# A nanobody interface with a DUF4288 domain-containing protein

The starting design is a 125-residue nanobody whose three CDR loops rest on a largely helical surface of the target, a DUF4288 domain-containing protein from unclassified Methylococcaceae. All structures and effects described here come from computed assessments of the interface, not from experiment.

Target sequence, possibly a single domain: MVKHSEMLKIDGTYQIISAEAPVQLDNPVCDIDRETARQNALADAREDWGSDYSMVQYVLNKDMDAYDDICAMEKSAVYLEVLNEASSAWYPDFSMVKYSLEKDLEAYKDVQ

Starting nanobody: QVQLVESGGGSVQAGGSLRLSCAASGSIDVRYSLGWFRQAPGKEREGVAALLPLYDYTYYANSVKGRFTVSLDNAKNTVYLQMNSLKPEDTALYYCAAVFRFEPGLLSPENYDYWGQGTQVTVSA

Modelled complex:
Amino acid sequence: MVKHSEMLKIDGTYQIISAEAPVQLDNPVCDIDRETARQNALADAREDWGSDYSMVQYVLNKDMDAYDDICAMEKSAVYLEVLNEASSAWYPDFSMVKYSLEKDLEAYKDVQ
Amino acid sequence: QVQLVESGGGSVQAGGSLRLSCAASGSIDVRYSLGWFRQAPGKEREGVAALLPLYDYTYYANSVKGRFTVSLDNAKNTVYLQMNSLKPEDTALYYCAAVFRFEPGLLSPENYDYWGQGTQVTVSA
């Protein structure tokens, strides 16, 4: 667990951020602006569904619902740890990020 | 590795109902697309219904819309096909199928990698 002077992963390396640093990127999903996240999810949905525009729209809407759900959850230390791993694997597929996050959080509770 | 086992087929008079089940096991999860297909004698295999569990999305062939409903019981890893208002032309061998990932052509049999053995549905006039 990172101590109070947090380490942030930037470009594949951890960096120490001073107490006077203006921004900490602790949440790999919710610290990204919603419209930016939406554009990334849209590009991902288009890659999967191509010219099936109704499916692109449907999947995007599901992804953004998942983004909102992820960002409404309690942001505990274990949530952030699991979310970082899920996001690394699935970003910007927020439906899959949410699924992976919830599954791993439930598994964590079961082994306590 | 995914294994699919269908059940629930049988004989019924026109206007009747049947519910098919497809028990899925192995390394299947929410990322798999699931489908029901059928093949009548002398005909090619055709898509009936598809389900994308990750997105809670269902899609139906025009010939079965309003009569058939596909659903998933996540706790049992079992896909159901509720068939109502059955007609003689619904007589076929029904298959459950699965494929990893989400691809266009949800009712195209060539897109599915895993198949069950099939269950016979016979609808008499």

Residues are numbered sequentially along each chain, without an antibody scheme. In CDR1, Val30 lies against target Tyr99, and Arg31 against target Trp90 and Met96. In CDR2, Leu54, Tyr55, Asp56 and Tyr57 cover the target helices bearing Tyr58 and Ser95. Leu52 joins Phe102, Pro104 and Leu106 of CDR3 around target Trp49, while Arg101 forms a salt bridge with target Asp48.

Every edit is made in the nanobody, and each mutant is compared with the parent, meaning the best design so far.

## CDR3 at target Trp49

In p.Phe102Leu/p.Glu103Arg, the edits replace a ring resting on target Trp49 and a glutamate that grazes it. The mutant is inferior by the score. Leu102 still meets Trp49, and Arg103 only brushes Asp48 and Trp49. New contacts appear, from binder Phe100, Arg101 and Pro104 to target Trp90, Asp44 and Asp48 respectively, but they may not repay the loss of the ring.

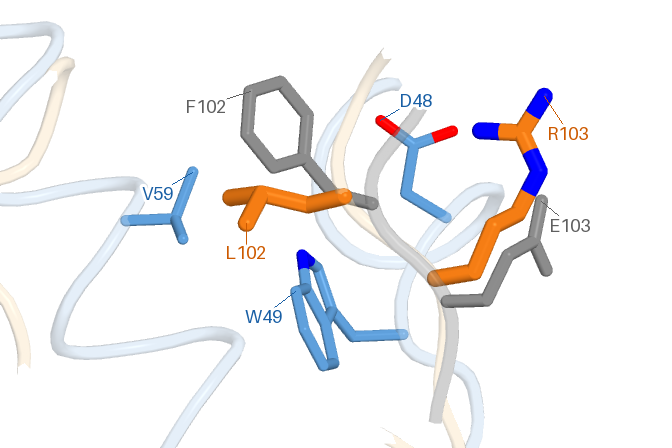
The p.Phe102Leu/p.Glu103Arg edits near target Asp48, Trp49 and Val59, with old side chains gray, new ones orange and target residues blue. These views use one predicted model apiece and draw its polar contacts as dashes; only those that persist from model to model count as bonds in the text.

The p.Phe100Ser/p.Phe102Trp mutant changes the same ring on Trp49, along with Phe100, which has no lasting target contact. It is predicted to improve binding and becomes the parent. Ser100 also stays clear of the target, Trp102 lies against Trp49, and the Arg101 salt bridge to Asp48 disappears. A broader aromatic face plausibly suits Trp49, although the two edits are not separated.

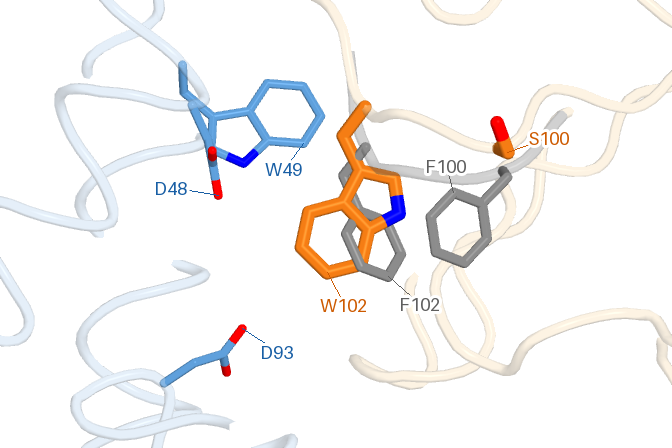
The p.Phe100Ser/p.Phe102Trp edits with target Asp48, Trp49 and Asp93.

## CDR2 along the Tyr58 helix

Binder Tyr55 contacts target Val59, Lys62 and Ser95, and its backbone hydrogen-bonds to target Tyr58. The edit p.Tyr55Gln is expected to reduce affinity sharply. The mutant cannot be placed reliably on the target, which suggests that a flexible, polar side chain is a poor substitute for the ring.

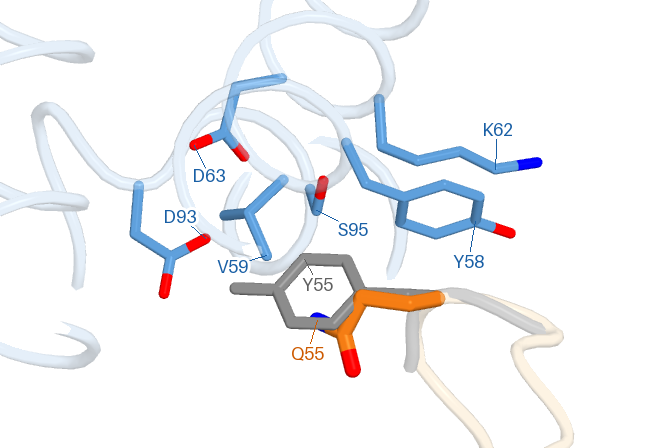
The p.Tyr55Gln edit, overlaid on the parent's pose, with target Tyr58, Val59, Lys62 and Ser95.

On either side, Leu54 touches target Ser95 and Met96, and Tyr57 touches target Met55 and Tyr58. Changing both, in p.Leu54Phe/p.Tyr57Ile, gives a far inferior score. No dependable binding mode emerges; crowding at 54, loss of the ring at 57, or both could be responsible.

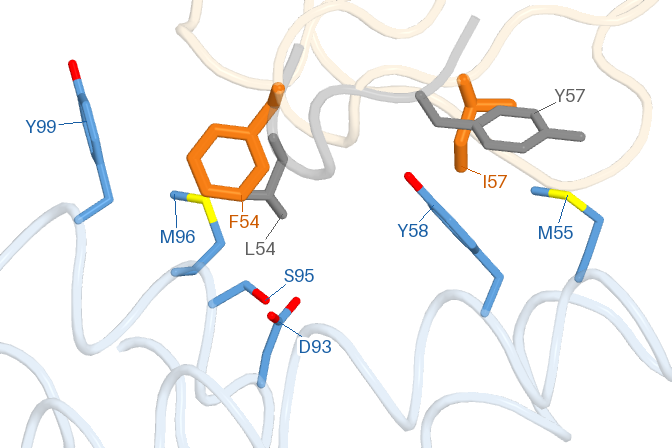
The p.Leu54Phe/p.Tyr57Ile edits with target Met55, Tyr58, Ser95 and Met96.

The single edit p.Tyr57Leu alters only the side chain facing Met55 and Tyr58. It is predicted to impair binding severely. Leucine reaches the same two residues, so the list of contacts does not explain the loss. A flat aromatic ring probably fits the methionine and tyrosine more closely.

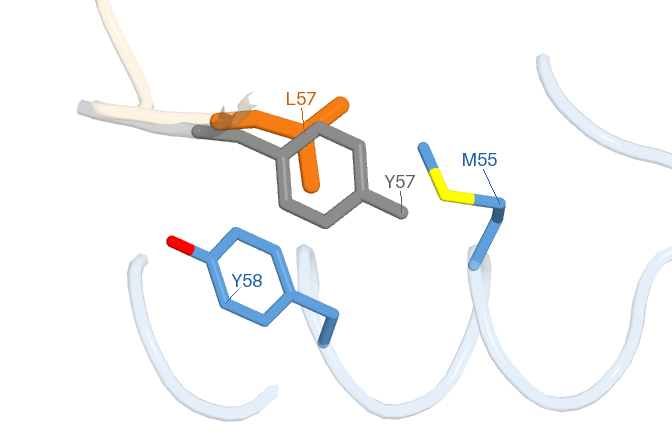
The p.Tyr57Leu edit with target Met55 and Tyr58.

In p.Tyr57Leu/p.Pro104Ile, that substitution is paired with replacement of the CDR3 proline on target Trp49. A large drop in affinity is expected. Both new residues keep their predecessors' partners. Since Leu57 is so costly alone, little can be inferred about Ile104.

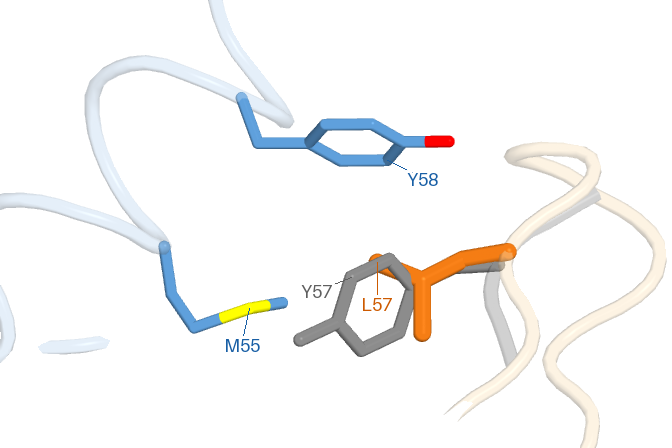
The p.Tyr57Leu edit of the double mutant, with target Met55 and Tyr58.

The p.Tyr57Arg/p.Leu106Val mutant puts a charge where the ring meets Met55 and Tyr58, and shortens a leucine on Trp49. By the score it is much inferior, and its position on the target is uncertain. Both edits plausibly weaken nonpolar packing.

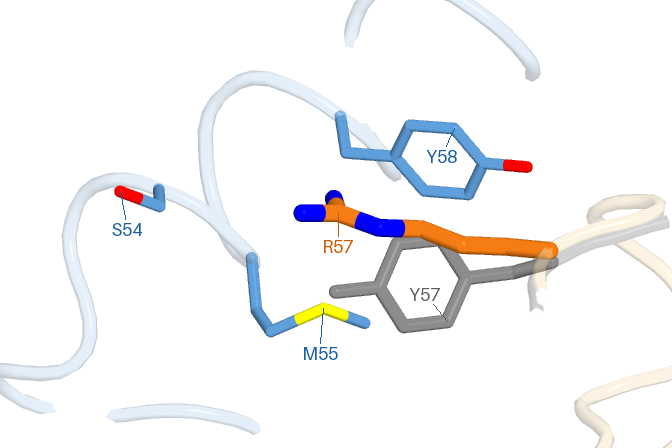
The p.Tyr57Arg edit with target Ser54, Met55 and Tyr58.

Asp56 hydrogen-bonds to target Tyr58 through its backbone, and Pro104 sits on Trp49. Their joint replacement, p.Asp56Phe/p.Pro104Ile, is predicted to impair binding. Phe56 preserves the bond, which needs no particular side chain, but Ile104 has no stable contact with the target. That lost packing may account for the result, though neither edit is isolated.

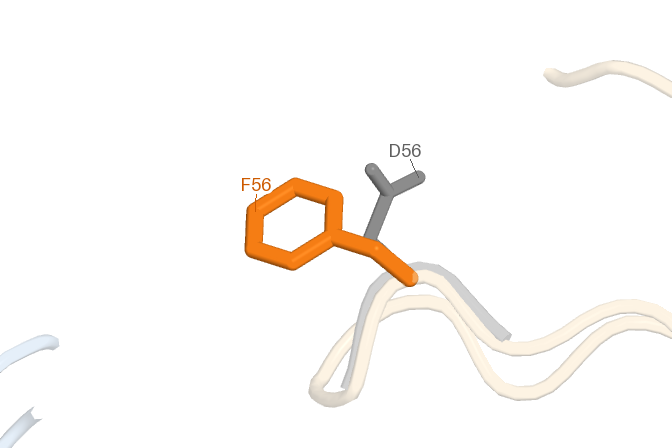
A close-up of the p.Asp56Phe edit, with no target residue near enough to be drawn.

With p.Asp56Arg, the residue making that backbone bond reverses its charge. Affinity is expected to fall steeply. Arg56 only skims Tyr58 and the bond is gone, so this side chain may matter indirectly, through the shape or placement of the loop.

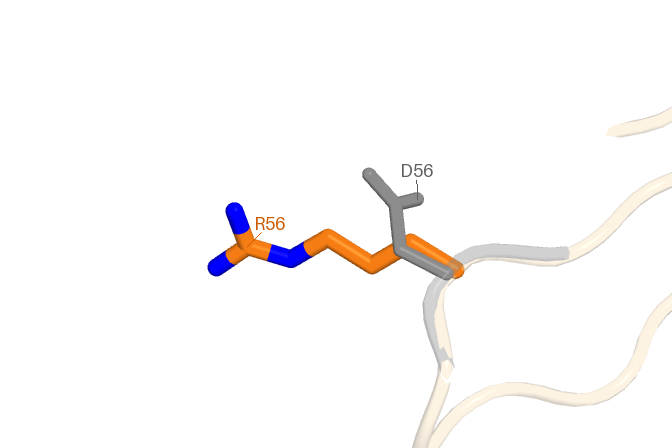
A close-up of the p.Asp56Arg edit, with no target residue within drawing range.

The p.Tyr57Thr/p.Leu106Asn mutant places small polar residues at the sites facing target Met55 and Tyr58, and target Trp49, respectively. It is far inferior by the score. The model finds no trustworthy arrangement, consistent with stripping nonpolar surface from two patches at once.

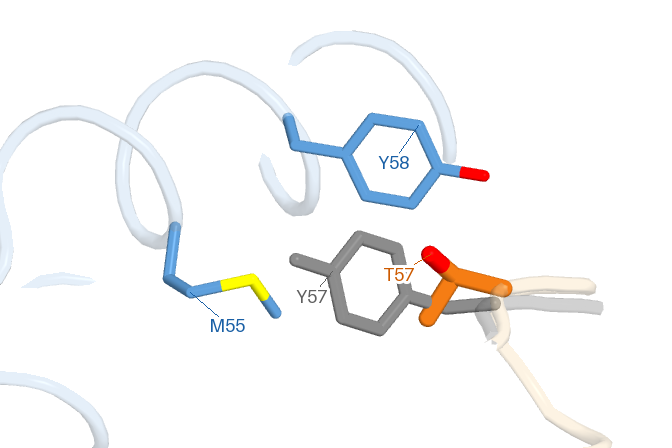
The p.Tyr57Thr edit with target Met55 and Tyr58.

The edit p.Tyr55Phe removes the hydroxyl from the ring that meets target Val59, Lys62 and Ser95. This is expected to enhance affinity, and the mutant is the new parent. Phe55 retains those contacts and the backbone bond to Tyr58, while binder Trp102 now also touches Asp48. Taken with the glutamine result, this suggests that the ring does the work and that the hydroxyl is a burden here.

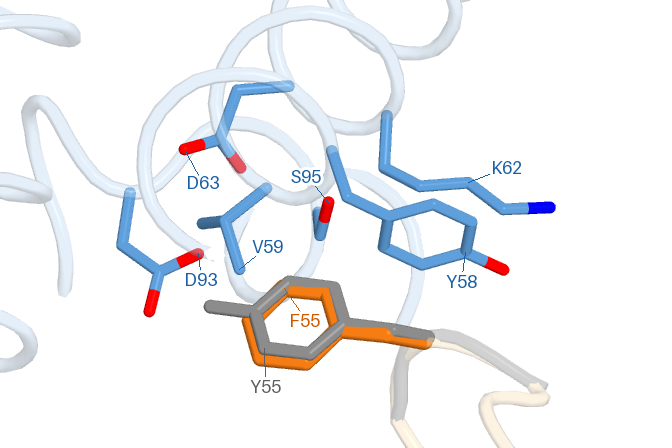
The p.Tyr55Phe edit with target Tyr58, Val59, Lys62 and Ser95.

## The Trp49 and Met96 patches

In p.Pro104His, a polar ring replaces the proline lying on target Trp49. Binding is predicted to be greatly impaired. His104 still contacts Trp49, hydrogen-bonds to its backbone, and forms a backbone-to-backbone bond with Asp48, but Trp102 loses its Asp48 contact. Proline's compact, rigid ring may shape CDR3 in a way that extra hydrogen bonds cannot replace.

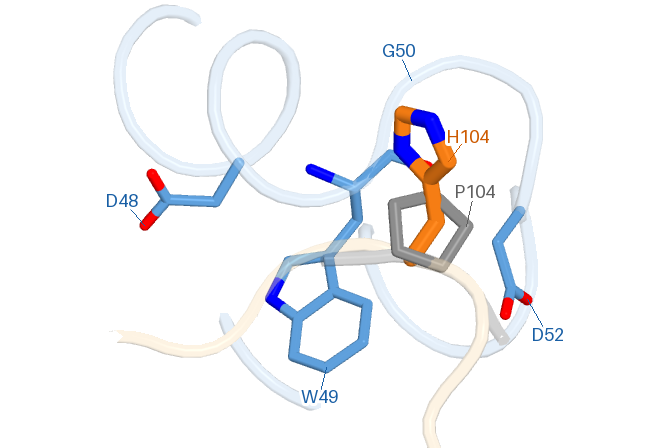
The p.Pro104His edit with target Asp48, Trp49, Gly50 and Asp52.

In this parent, Val30 touches target Met96 as well as Tyr99, and Trp102 covers Asp48 and Trp49. The p.Val30Ser/p.Trp102Gly mutant scores as markedly inferior. It has no well-defined placement, probably because a nonpolar contact and a large aromatic one are removed together.

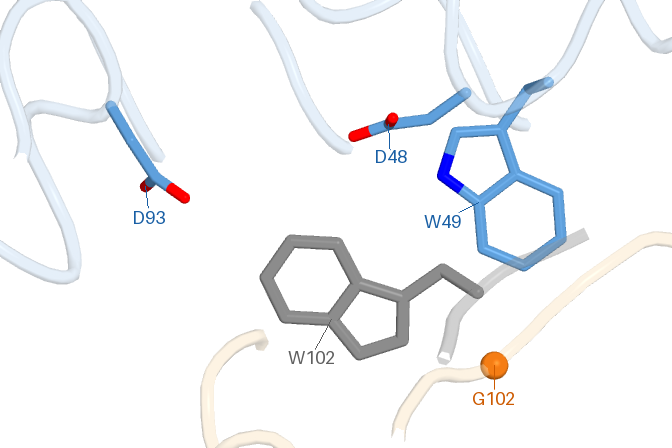
The p.Trp102Gly edit with target Asp48, Trp49 and Asp93.

The edits p.Val30Asn/p.Phe55Trp make the residue on Met96 and Tyr99 polar and enlarge the ring on Val59, Lys62 and Ser95. They are expected to reduce affinity substantially, and the modelled complex is unreliable. Asparagine may suit its nonpolar neighbours poorly, or tryptophan may be too bulky.

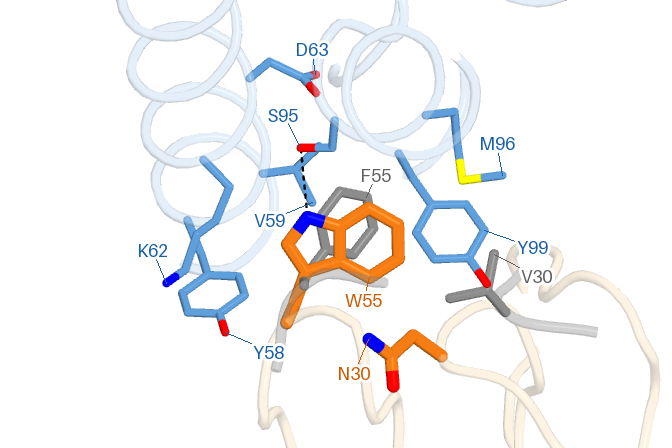
The p.Val30Asn/p.Phe55Trp edits with target Val59, Lys62, Ser95, Met96 and Tyr99.

In p.Val30Ile/p.Ser33Thr, a carbon is added to the valine on Met96 and Tyr99, and another to a serine with no persistent target contact. The mutant is superior by the score and is carried forward. Ile30 keeps both partners, and Thr33 remains off the target. Fuller packing at 30 is a reasonable explanation, but an effect of Thr33 on the loop cannot be excluded.

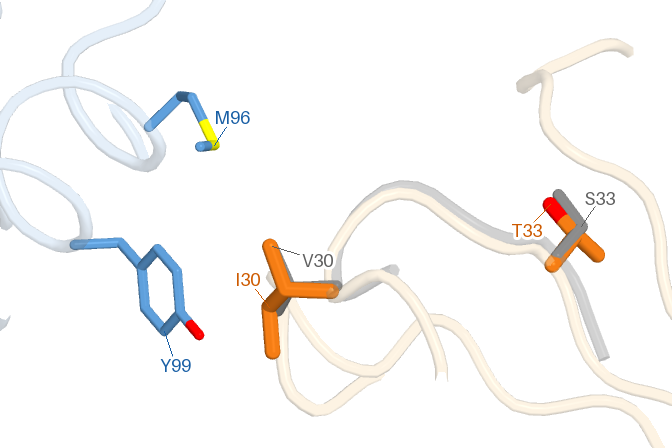
The p.Val30Ile/p.Ser33Thr edits with target Met96 and Tyr99.

The p.Leu54Pro/p.Phe55Ser mutant replaces the adjacent CDR2 residues that together cover target Val59, Lys62, Ser95 and Met96. It is predicted to impair binding heavily, and no convincing orientation is found. Serine gives up the ring, and proline may also distort the loop.

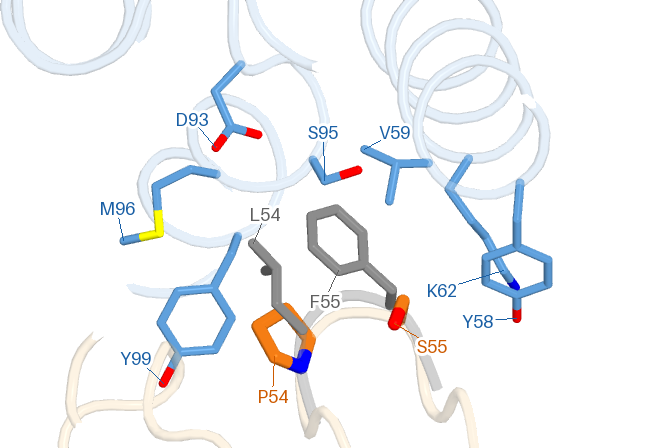
The p.Leu54Pro/p.Phe55Ser edits, overlaid on the parent's pose, with target Val59, Lys62, Ser95 and Met96.

Trp102 rests on target Asp48 and Trp49, which Glu103 only grazes. Replacing them in p.Trp102Arg/p.Glu103Ala is expected to reduce affinity. Arg102 keeps both contacts and adds salt bridges to target Asp48 and Asp93, while Ala103 stays marginal. Exposed charge pairs may be worth less here than an aromatic face, although the edit at 103 could contribute.

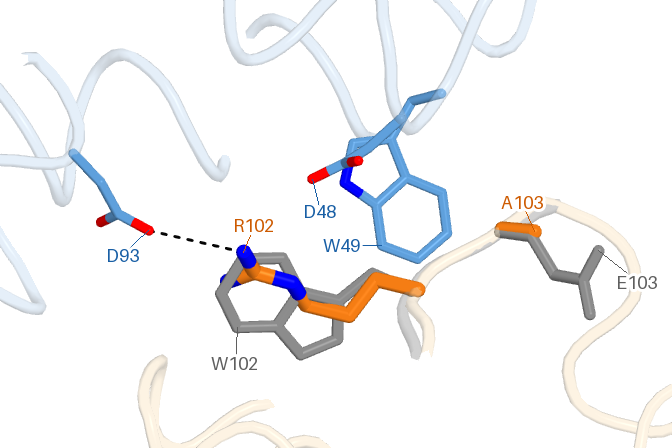
The p.Trp102Arg/p.Glu103Ala edits with target Asp48, Trp49 and Asp93.

In p.Leu54Val/p.Leu106Trp, the leucine on target Ser95 and Met96 shrinks and the one on Trp49 grows. The score is far inferior, and the nanobody's placement is unresolved. Valine may fall short of its partners, or tryptophan may crowd the cluster around Trp49.

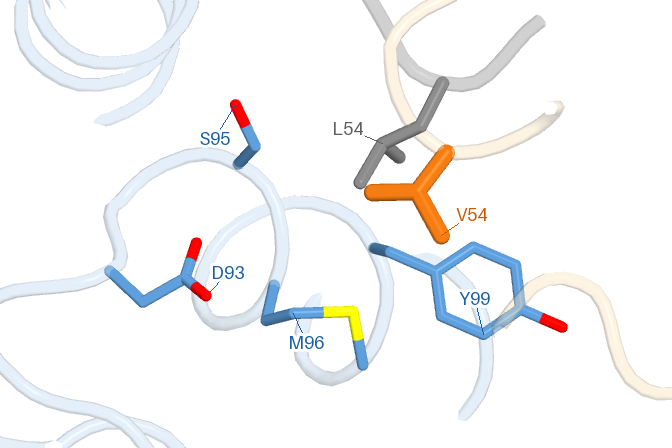
The p.Leu54Val edit with target Asp93, Ser95, Met96 and Tyr99.

## The interface as a whole

The best design carries p.Val30Ile/p.Ser33Thr/p.Tyr55Phe/p.Phe100Ser/p.Phe102Trp. It is far superior to the starting design by the score, and its interface is predicted with confidence.

Final nanobody: QVQLVESGGGSVQAGGSLRLSCAASGSIDIRYTLGWFRQAPGKEREGVAALLPLFDYTYYANSVKGRFTVSLDNAKNTVYLQMNSLKPEDTALYYCAAVSRWEPGLLSPENYDYWGQGTQVTVSA

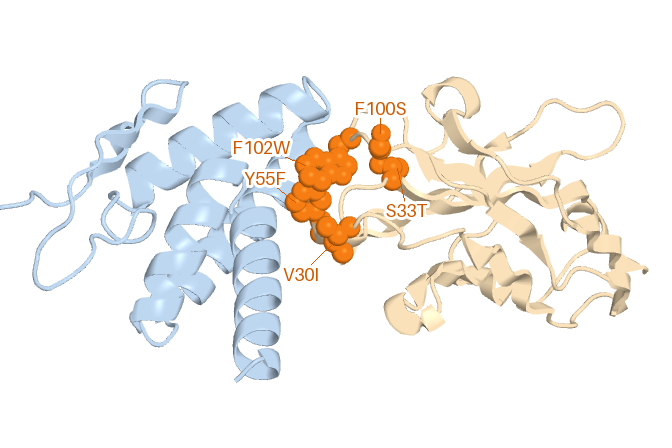
The final complex, with the target pale blue, the nanobody pale orange and side chains that differ from the start as orange spheres.

The predictions favor close nonpolar and aromatic packing on three target patches. Target Trp49 is best served by tryptophan at binder position 102, proline at 104, which also reaches target Asp52, and leucines at 52 and 106. The helix bearing Met55, Tyr58, Val59 and Lys62 favors phenylalanine at binder 55 and tyrosine at 57, with Asp56 between them and the backbone bonds to Tyr58 intact. Target Met96 and its neighbours favor isoleucine at binder 30 and leucine at 54, alongside Arg31.

The evidence is firmest at binder positions 55, 56, 57 and 104, where single edits are examined. Positions 30, 54, 102 and 106 change only in pairs, and 31 and 52 are untested. The predictions argue against losing the rings at 55, 57 or 102, placing arginine at 56, making nonpolar contact residues polar, or resizing the leucines at 54 and 106. Added salt bridges and hydrogen bonds are not expected to compensate for poorer packing.